# A nanobody on the helical face of a DUF309 protein

The binder covered a largely helical surface of a DUF309 domain-containing protein from Aquificota, where charged side chains lay among aromatic and aliphatic ones. Structures and binding outcomes alike were computed, and none was measured.

Target sequence: MRFVDVRNLIGKAFCDYLLTGDINFRNLYLSVEVPKEFENYKRERVTFYETFISGYKNFIPAKGCKEVVLLARVLNNKGYYFEAHEVVEKFWLRCDCPEKKLLQAVIQTAIANMHLENRNLKSYSRMKELALENLKPYRGVICTVEVENLKEELRKERGFLKF

Starting nanobody: QVQLVESGGGSVQAGGSLRLSCAASGVTGSINVMGWFRQAPGKQREFVAAIDWDVGFTYYADSVKGRFTITRDNAKNTMYLQMDSLKPEDTAVYYCNALIIDVNDVKYEYWGQGTQVTVSS

Predicted starting complex, target first:
Amino acid sequence: MRFVDVRNLIGKAFCDYLLTGDINFRNLYLSVEVPKEFENYKRERVTFYETFISGYKNFIPAKGCKEVVLLARVLNNKGYYFEAHEVVEKFWLRCDCPEKKLLQAVIQTAIANMHLENRNLKSYSRMKELALENLKPYRGVICTVEVENLKEELRKERGFLKF
Amino acid sequence: QVQLVESGGGSVQAGGSLRLSCAASGVTGSINVMGWFRQAPGKQREFVAAIDWDVGFTYYADSVKGRFTITRDNAKNTMYLQMDSLKPEDTAVYYCNALIIDVNDVKYEYWGQGTQVTVSS
Repeated sequence: MRFVDVRNLIGKAFCDYLLTGDINFRNLYLSVEVPKEFENYKRERVTFYETFISGYKNFIPAKGCKEVVLLARVLNNKGYYFEAHEVVEKFWLRCDCPEKKLLQAVIQTAIANMHLENRNLKSYSRMKELALENLKPYRGVICTVEVENLKEELRKERGFLKF
Repeated sequence: QVQLVESGGGSVQAGGSLRLSCAASGVTGSINVMGWFRQAPGKQREFVAAIDWDVGFTYYADSVKGRFTITRDNAKNTMYLQMDSLKPEDTAVYYCNALIIDVNDVKYEYWGQGTQVTVSS
């Protein structure tokens, strides 16, 4: 089991719990055995997930774009970029809705932060460009996103991005 | 260029079974998620089932839970939908859908051409 396998397994299970409230996903990330070198990573992540769930239980299951983006914003602003992008992406994939490109821009913002964390500046810049393109048809506040504020954030040359 | 090719559609009596397949070709990066949507005449397209490609989590619409089973073969870039206890209301065109990550870590959504499933009373 590689690091990426551990991150994806527990992070995706956590995001599925946020969207569904299905206890089987929560039990999965609580009980999964991981290689010894990743036990501290799992312990830190699971501790955060349980604290997050307790603090935001009134928004779980997240049933609409407002709730999904609110949870993703908290995750992103606390540095949990993988989980932030994943929870929006799971909702976005099944969304046949006018805000679909806006949600794609939110996903790309969190992905840009993942690339910056890994010091991949080319991909960081590319994701910001794609996110700005996807935001073009939107104005005002949509799914709790202040669109013009997000556009300004994406125009920053460097630094982790908020939404 | 990525292509999704569905197969296995057809006609069956109510209570019968069909197995759909969808093979992804031209994938240069990695498959993230694959799934099935369906559209009946005069209705909006609706989600049926999906499978996460690396961890294998499965998701089902309430209308198909317990009757449909989605699986994957990672080596063949192919997913399957086993449809049991079919009802006339399952009659629709079934579309393969995939989220695929390219070599630049950009995710793109792809759709198949669709395959007809007809369930007679």

Numbering ran sequentially along each chain, without an antibody scheme. The binder's CDR2 loop faced the target's K12, D16 and F25, its CDR1 touched target L93, and its CDR3 reached from target E89 to M127. Each candidate carried swaps in the binder and was compared with the incumbent, the best design so far.

## V33W, D54S and V106M

The verdict on V33W, D54S and V106M was a predicted benefit, and this candidate became the incumbent. In CDR1, tryptophan kept valine's contact with target L93. In CDR2, serine hydrogen-bonded to target K12, replacing aspartate's salt bridge there and losing its bond to N8. In CDR3, methionine retained target M127 and exchanged L130 for R126. No swap could be credited alone.

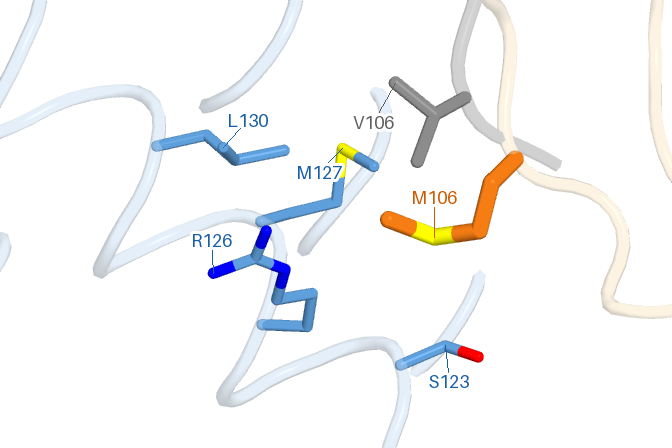
V106M near target S123, R126, M127 and L130, with the old side chain gray, the new one orange and target residues blue. These views use one predicted model apiece and draw its polar contacts as dashes; the discussion ignores those that don't recur across predictions.

## F57Y and Y59F

F57Y with Y59F, both in CDR2, marked a large predicted regression. Y57 hydrogen-bonded to the backbone of target L9, but brought a hydroxyl into the mostly nonpolar patch around A13, F25 and L28. F59 still touched target D16 but lacked the hydroxyl that had bonded to D16 and K90. Either mismatch could have been costly.

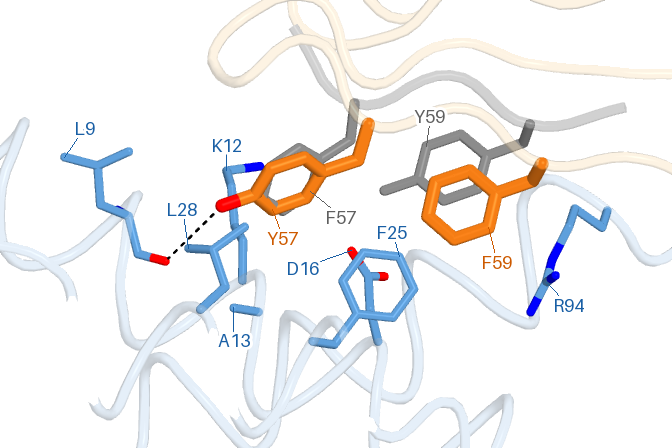
F57Y and Y59F near target L9, K12, D16, F25 and L28.

## F57L and K107M

What F57L and K107M produced was much weaker predicted binding, with no reliable placement on the target. Leucine offered less surface than the ring that had spanned target L9, K12, A13, F25 and L28. Methionine, in CDR3, could not reproduce lysine's salt bridge to target E89 or its hydrogen bond to H85.

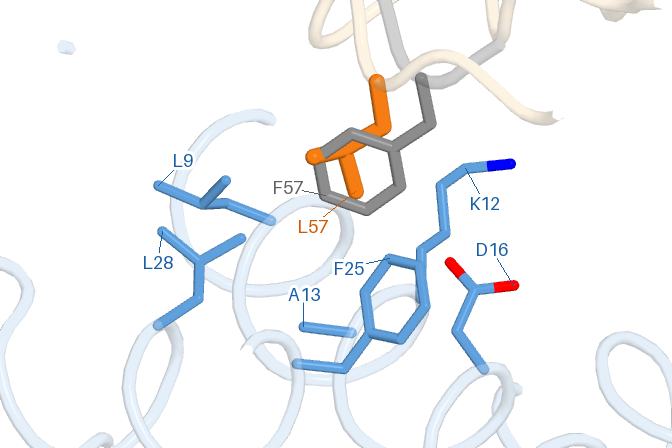
F57L among target L9, K12, A13, F25 and L28.

## Y59H and D105L

The Y59H and D105L candidate looked like a worse binder in the predictions. The shorter histidine only grazed target D16 and R94, losing tyrosine's hydrogen bonds. Leucine in CDR3 rested on target H115 as aspartate had, making position 59 the likelier cause.

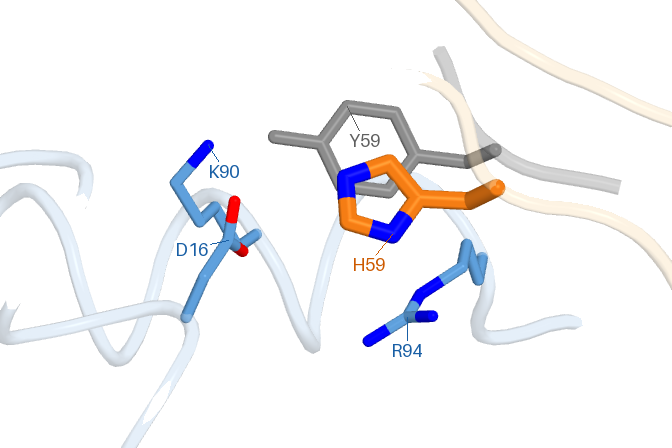
Y59H near target D16, K90 and R94.

## V55L and Y59E

For V55L and Y59E, the forecast was far worse binding, and the complex could not be modelled with confidence. Leucine added bulk where CDR2's valine had fitted against target N8, L9 and K12. Glutamate replaced the tyrosine that donated a hydrogen bond to target D16, and plausibly repelled that acid.

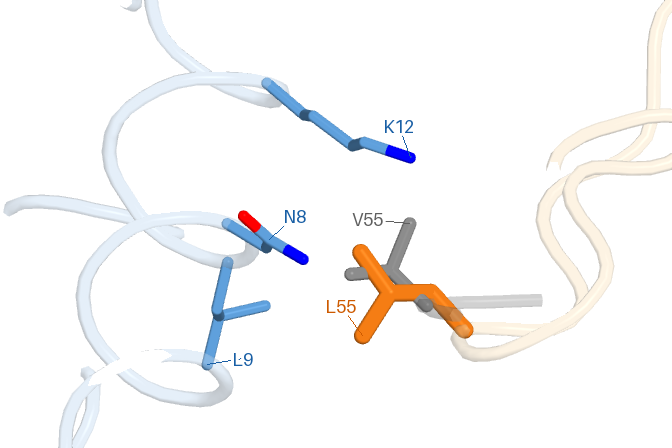
V55L near target N8, L9 and K12.

## F57W and N97F

F57W and N97F brought a large predicted improvement and became part of the new incumbent. Tryptophan covered the same target patch as phenylalanine, with a broader ring. In CDR3, N97 had made no lasting contact, whereas F97 lay against target W92 and L93. Binder W33 also gained a hydrogen bond to target E89 and contact with K90, although binder S54 lost its bond to target K12. Greater nonpolar burial probably helped, but the two swaps were not separated.

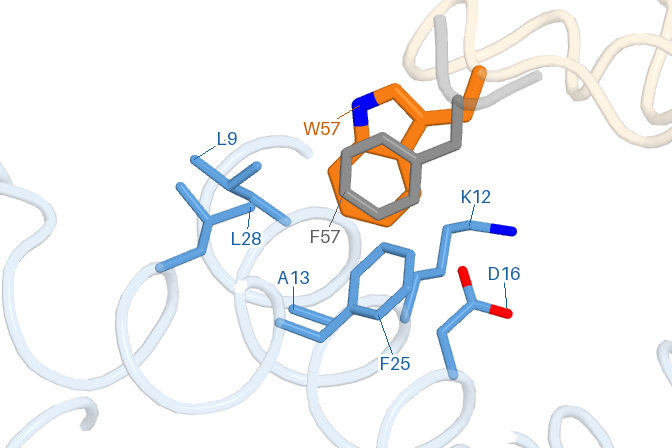
F57W among target L9, K12, A13, F25 and L28.

## D52E and N104A

The computed verdict on D52E and N104A was detrimental. The longer CDR2 acid kept its salt bridge to target K12 and added one to K90, but it approached D16 as well as E86, so repulsion may have outweighed the gain. Alanine in CDR3 preserved the backbone hydrogen bond to target S123.

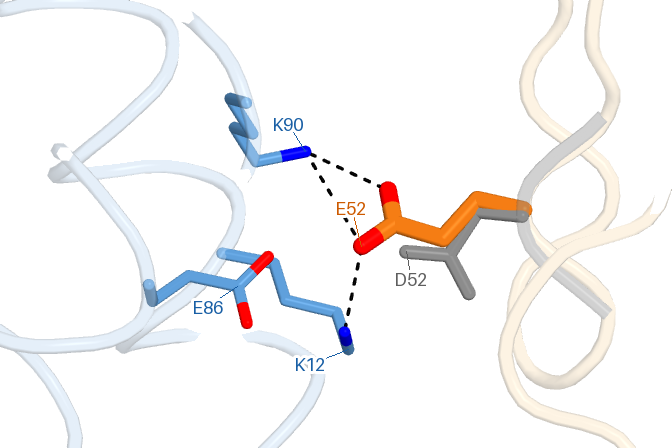
D52E near target K12, E86 and K90.

## D52Y, S54Y and K107L

D52Y, S54Y and K107L registered a steep predicted regression, and no dependable binding geometry emerged. The swaps removed the charges that paired with target K12 and E89, and put a large ring where serine had skimmed target N8 and K12. The lost salt bridges offered a plausible explanation.

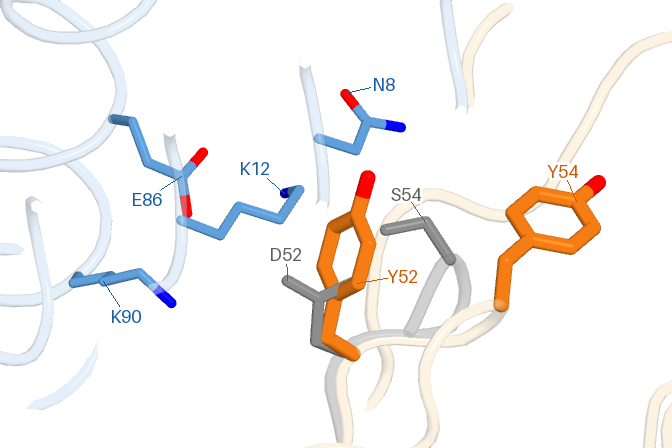
D52Y and S54Y, laid onto the earlier design's pose, near target N8, K12, E86 and K90.

## L99Y, N104T and M106N

L99Y, N104T and M106N, all in CDR3, produced weaker predicted binding. Y99 added contact with target W92 to that with E89, and T104 kept the backbone bond to S123. N106 hydrogen-bonded to target H115 and still touched M127, but gave up methionine's contacts with S123 and R126, perhaps a poor exchange.

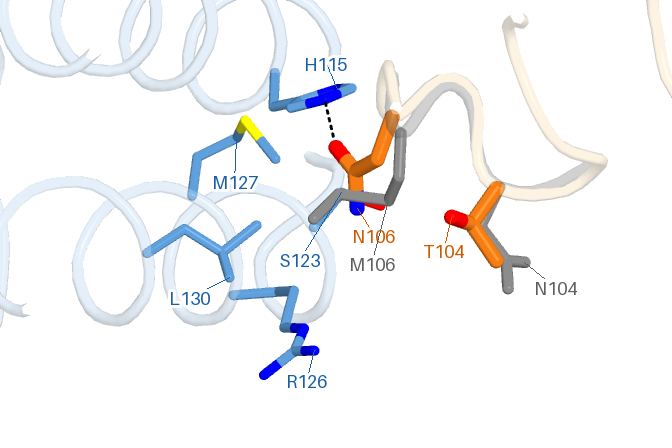
M106N and N104T near target H115, S123, R126 and M127.

## S54Y, Y59F and F97Y

With S54Y, Y59F and F97Y, the candidate looked a far worse binder in the model. Y54 gained a hydrogen bond to target D5 and contact with N8, while Y97 kept target L93 but lost W92. F59 again forfeited the bonds to target D16 and K90, strengthening the inference that tyrosine's hydroxyl mattered.

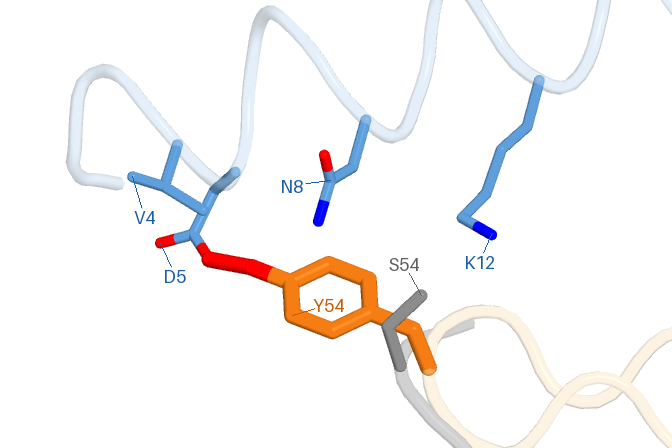
S54Y near target V4, D5, N8 and K12.

## S54K and D105P

In short, S54K and D105P were expected to bind far worse, and the binder's position was uncertain. Lysine would have brought positive charge close to target K12. D105 had bonded to target H115 through its backbone, and proline, which restricts the backbone and lacks an amide hydrogen, may have disturbed that arrangement.

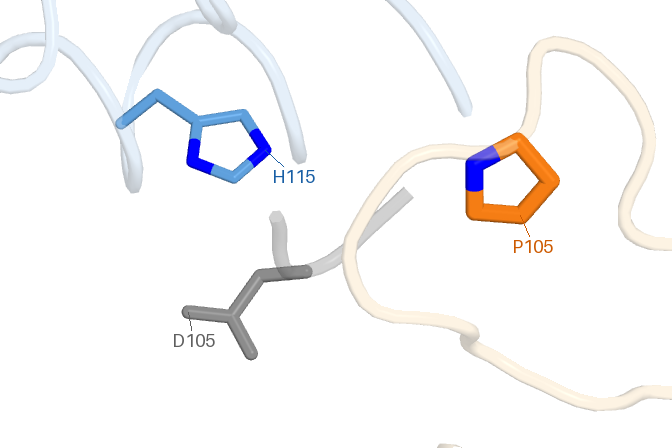
D105P, laid onto the earlier design's pose, near target H115.

## D52N, S54N and F97Q

D52N, S54N and F97Q led to a sharp predicted decline, without a trustworthy model of the complex. N52 could not form aspartate's salt bridge to target K12, and Q97 replaced the ring against target W92 and L93 with a polar amide. Position 54 had little contact to lose.

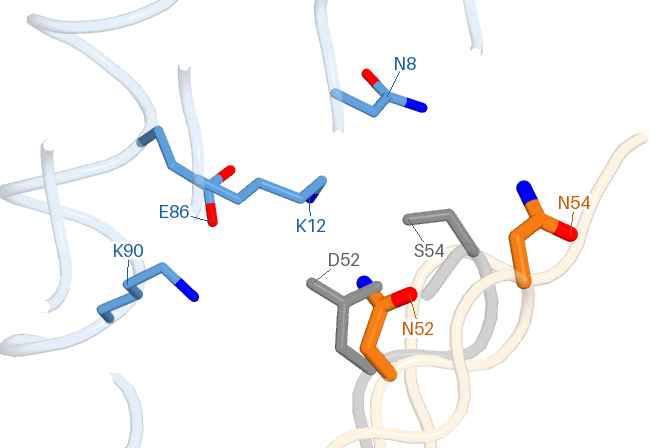
D52N and S54N, laid onto the earlier design's pose, near target N8, K12, E86 and K90.

## W33V, S54D and E109Q

W33V, S54D and E109Q were judged strongly detrimental to predicted binding. D54 recovered its original interactions with target N8 and K12, and Q109 in CDR3 kept glutamate's contact with target W92 and bond to Q104. Valine, however, only brushed target L93 and lost E89 and K90, which pointed to the missing tryptophan as the likely cause.

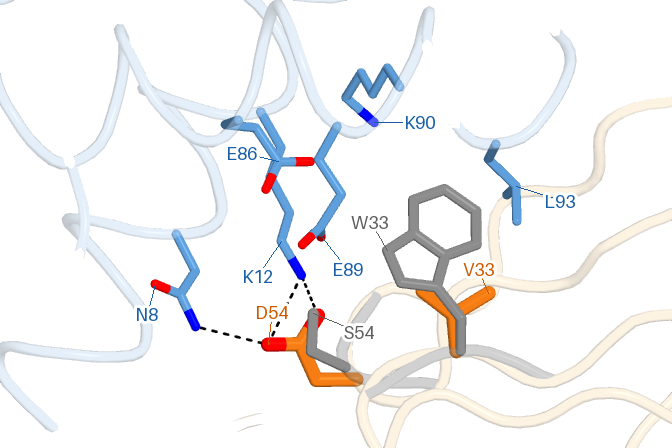
W33V and S54D near target N8, K12, E89, K90 and L93.

## W33T, L99F and E109Q

W33T, L99F and E109Q fell far behind the incumbent in the predictions, and no convincing docked arrangement was found. Threonine was presumably too small to span target E89, K90 and L93 as tryptophan had. The effects of a ring at 99, beside target E89, and of neutralizing 109 remained unresolved.

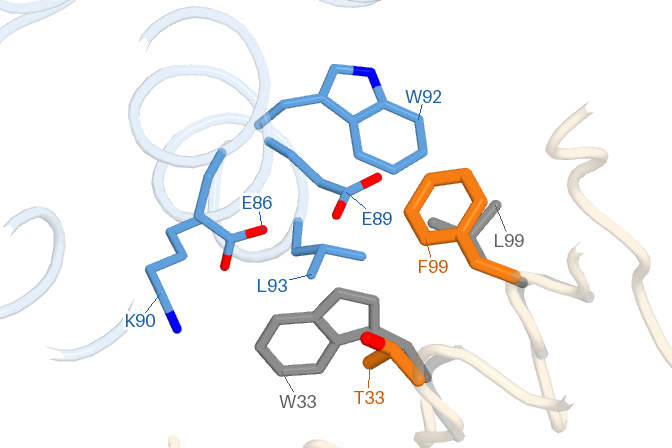
L99F and W33T near target E89, K90, W92 and L93.

## W33H, W57G and M106H

W33H, W57G and M106H yielded much weaker modelled binding. H33 retained only target L93, H106 kept R126 and M127 but lost S123, and glycine left the patch around target F25 uncovered. Backbone bonds to target D96, H115 and S123 also vanished, suggesting that the wider interface had loosened.

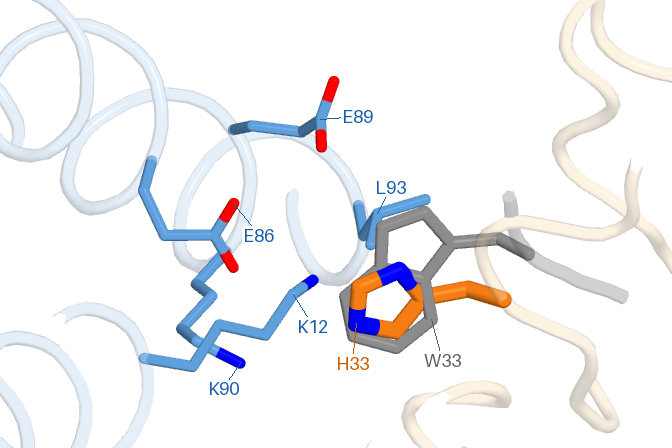
W33H near target E89, K90 and L93.

## F97Y, N104V and K107R

The F97Y, N104V and K107R candidate appeared the poorer binder by prediction. Y97 again lost target W92, and V104 lost the backbone bond to S123. Arginine preserved the salt bridge to target E89 and contact with I111, but not the bond to H85, so charge alone may not have sufficed.

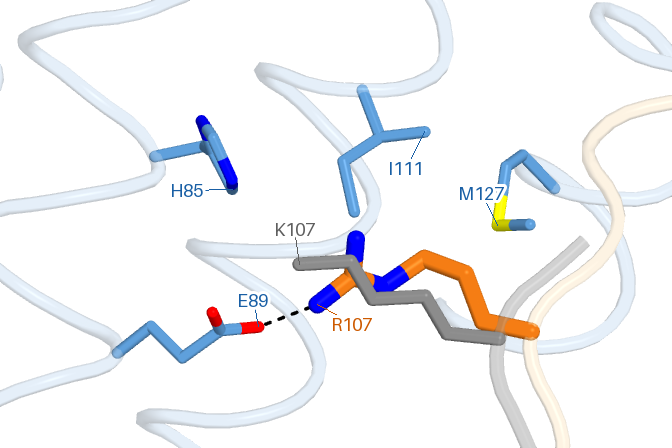
K107R near target H85, E89, I111 and M127.

## V55Y and M106N

The upshot of V55Y and M106N was far worse expected binding. Y55 kept contact with target K12 and added backbone bonds to D5 and L9, while N106 again traded target S123 and R126 for a bond to H115. Binder D52 stopped lying against target K12, but the contacts did not explain so large a decline.

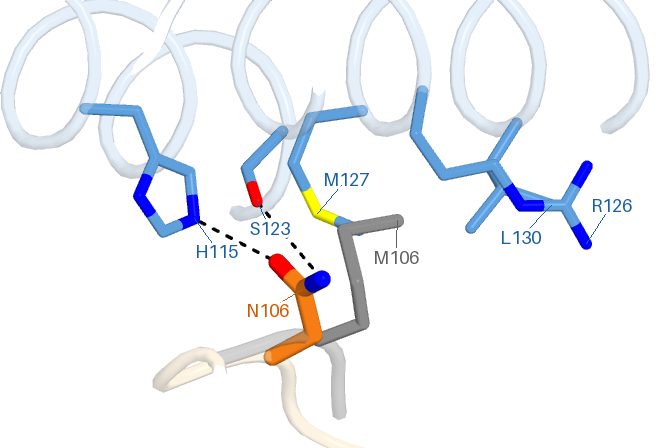
M106N near target H115, S123, R126 and M127.

## N32D and F97Y

N32D and F97Y left predicted binding about unchanged, and the incumbent stayed. In CDR1, D32 set a negative charge near target E89. Y97 again kept target L93 without W92, while binder D52 gained a salt bridge to target K90. Unless opposing effects cancelled, tyrosine at 97 was tolerated, and the earlier declines involving it probably arose from the accompanying swaps.

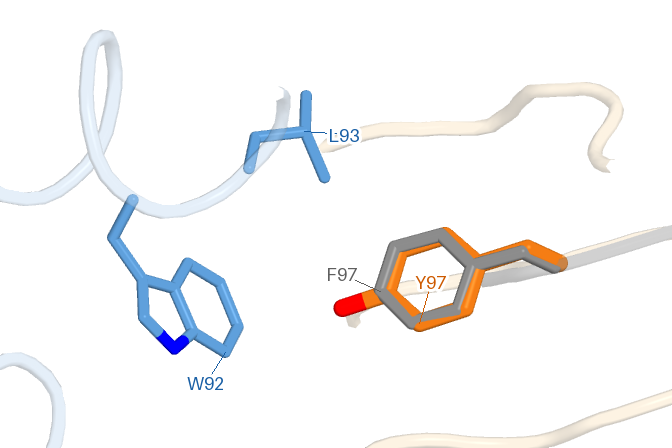
F97Y near target W92 and L93.

## What the predictions favored

The best design carried V33W, D54S, F57W, N97F and V106M. Its interface was modelled with confidence, and it was predicted to bind far better than the start.

Final nanobody: QVQLVESGGGSVQAGGSLRLSCAASGVTGSINWMGWFRQAPGKQREFVAAIDWSVGWTYYADSVKGRFTITRDNAKNTMYLQMDSLKPEDTAVYYCFALIIDVNDMKYEYWGQGTQVTVSS

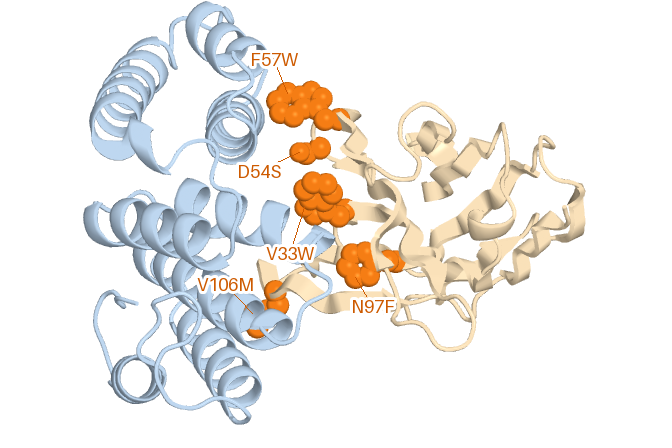
The final complex, with the target pale blue, the binder pale orange and the side chains that differ from the start as orange spheres.

Because swaps always came in groups, each positional preference remained an inference. The predictions favored large aromatic side chains on the binder: tryptophan at 57 over target L9, A13, F25 and L28, tryptophan at 33 across target E89, K90 and L93, and phenylalanine, or possibly tyrosine, at 97 against L93. Methionine suited 106, beside target R126 and M127.

Around these, the predictions favored polar groups of particular reach: binder Y59 for target D16 and K90, binder D52 for target K12, and binder K107 for target H85 and E89. Compact residues sufficed at 54 and 55, while 104 and 105 bonded through their backbones.

The changes to avoid, by these predictions, were shrinking 33 or 57, replacing Y59, altering the charge or length of 52 or 107, adding bulk at 54 or 55, and placing proline at 105. New hydrogen bonds or salt bridges did not by themselves ensure better predicted binding.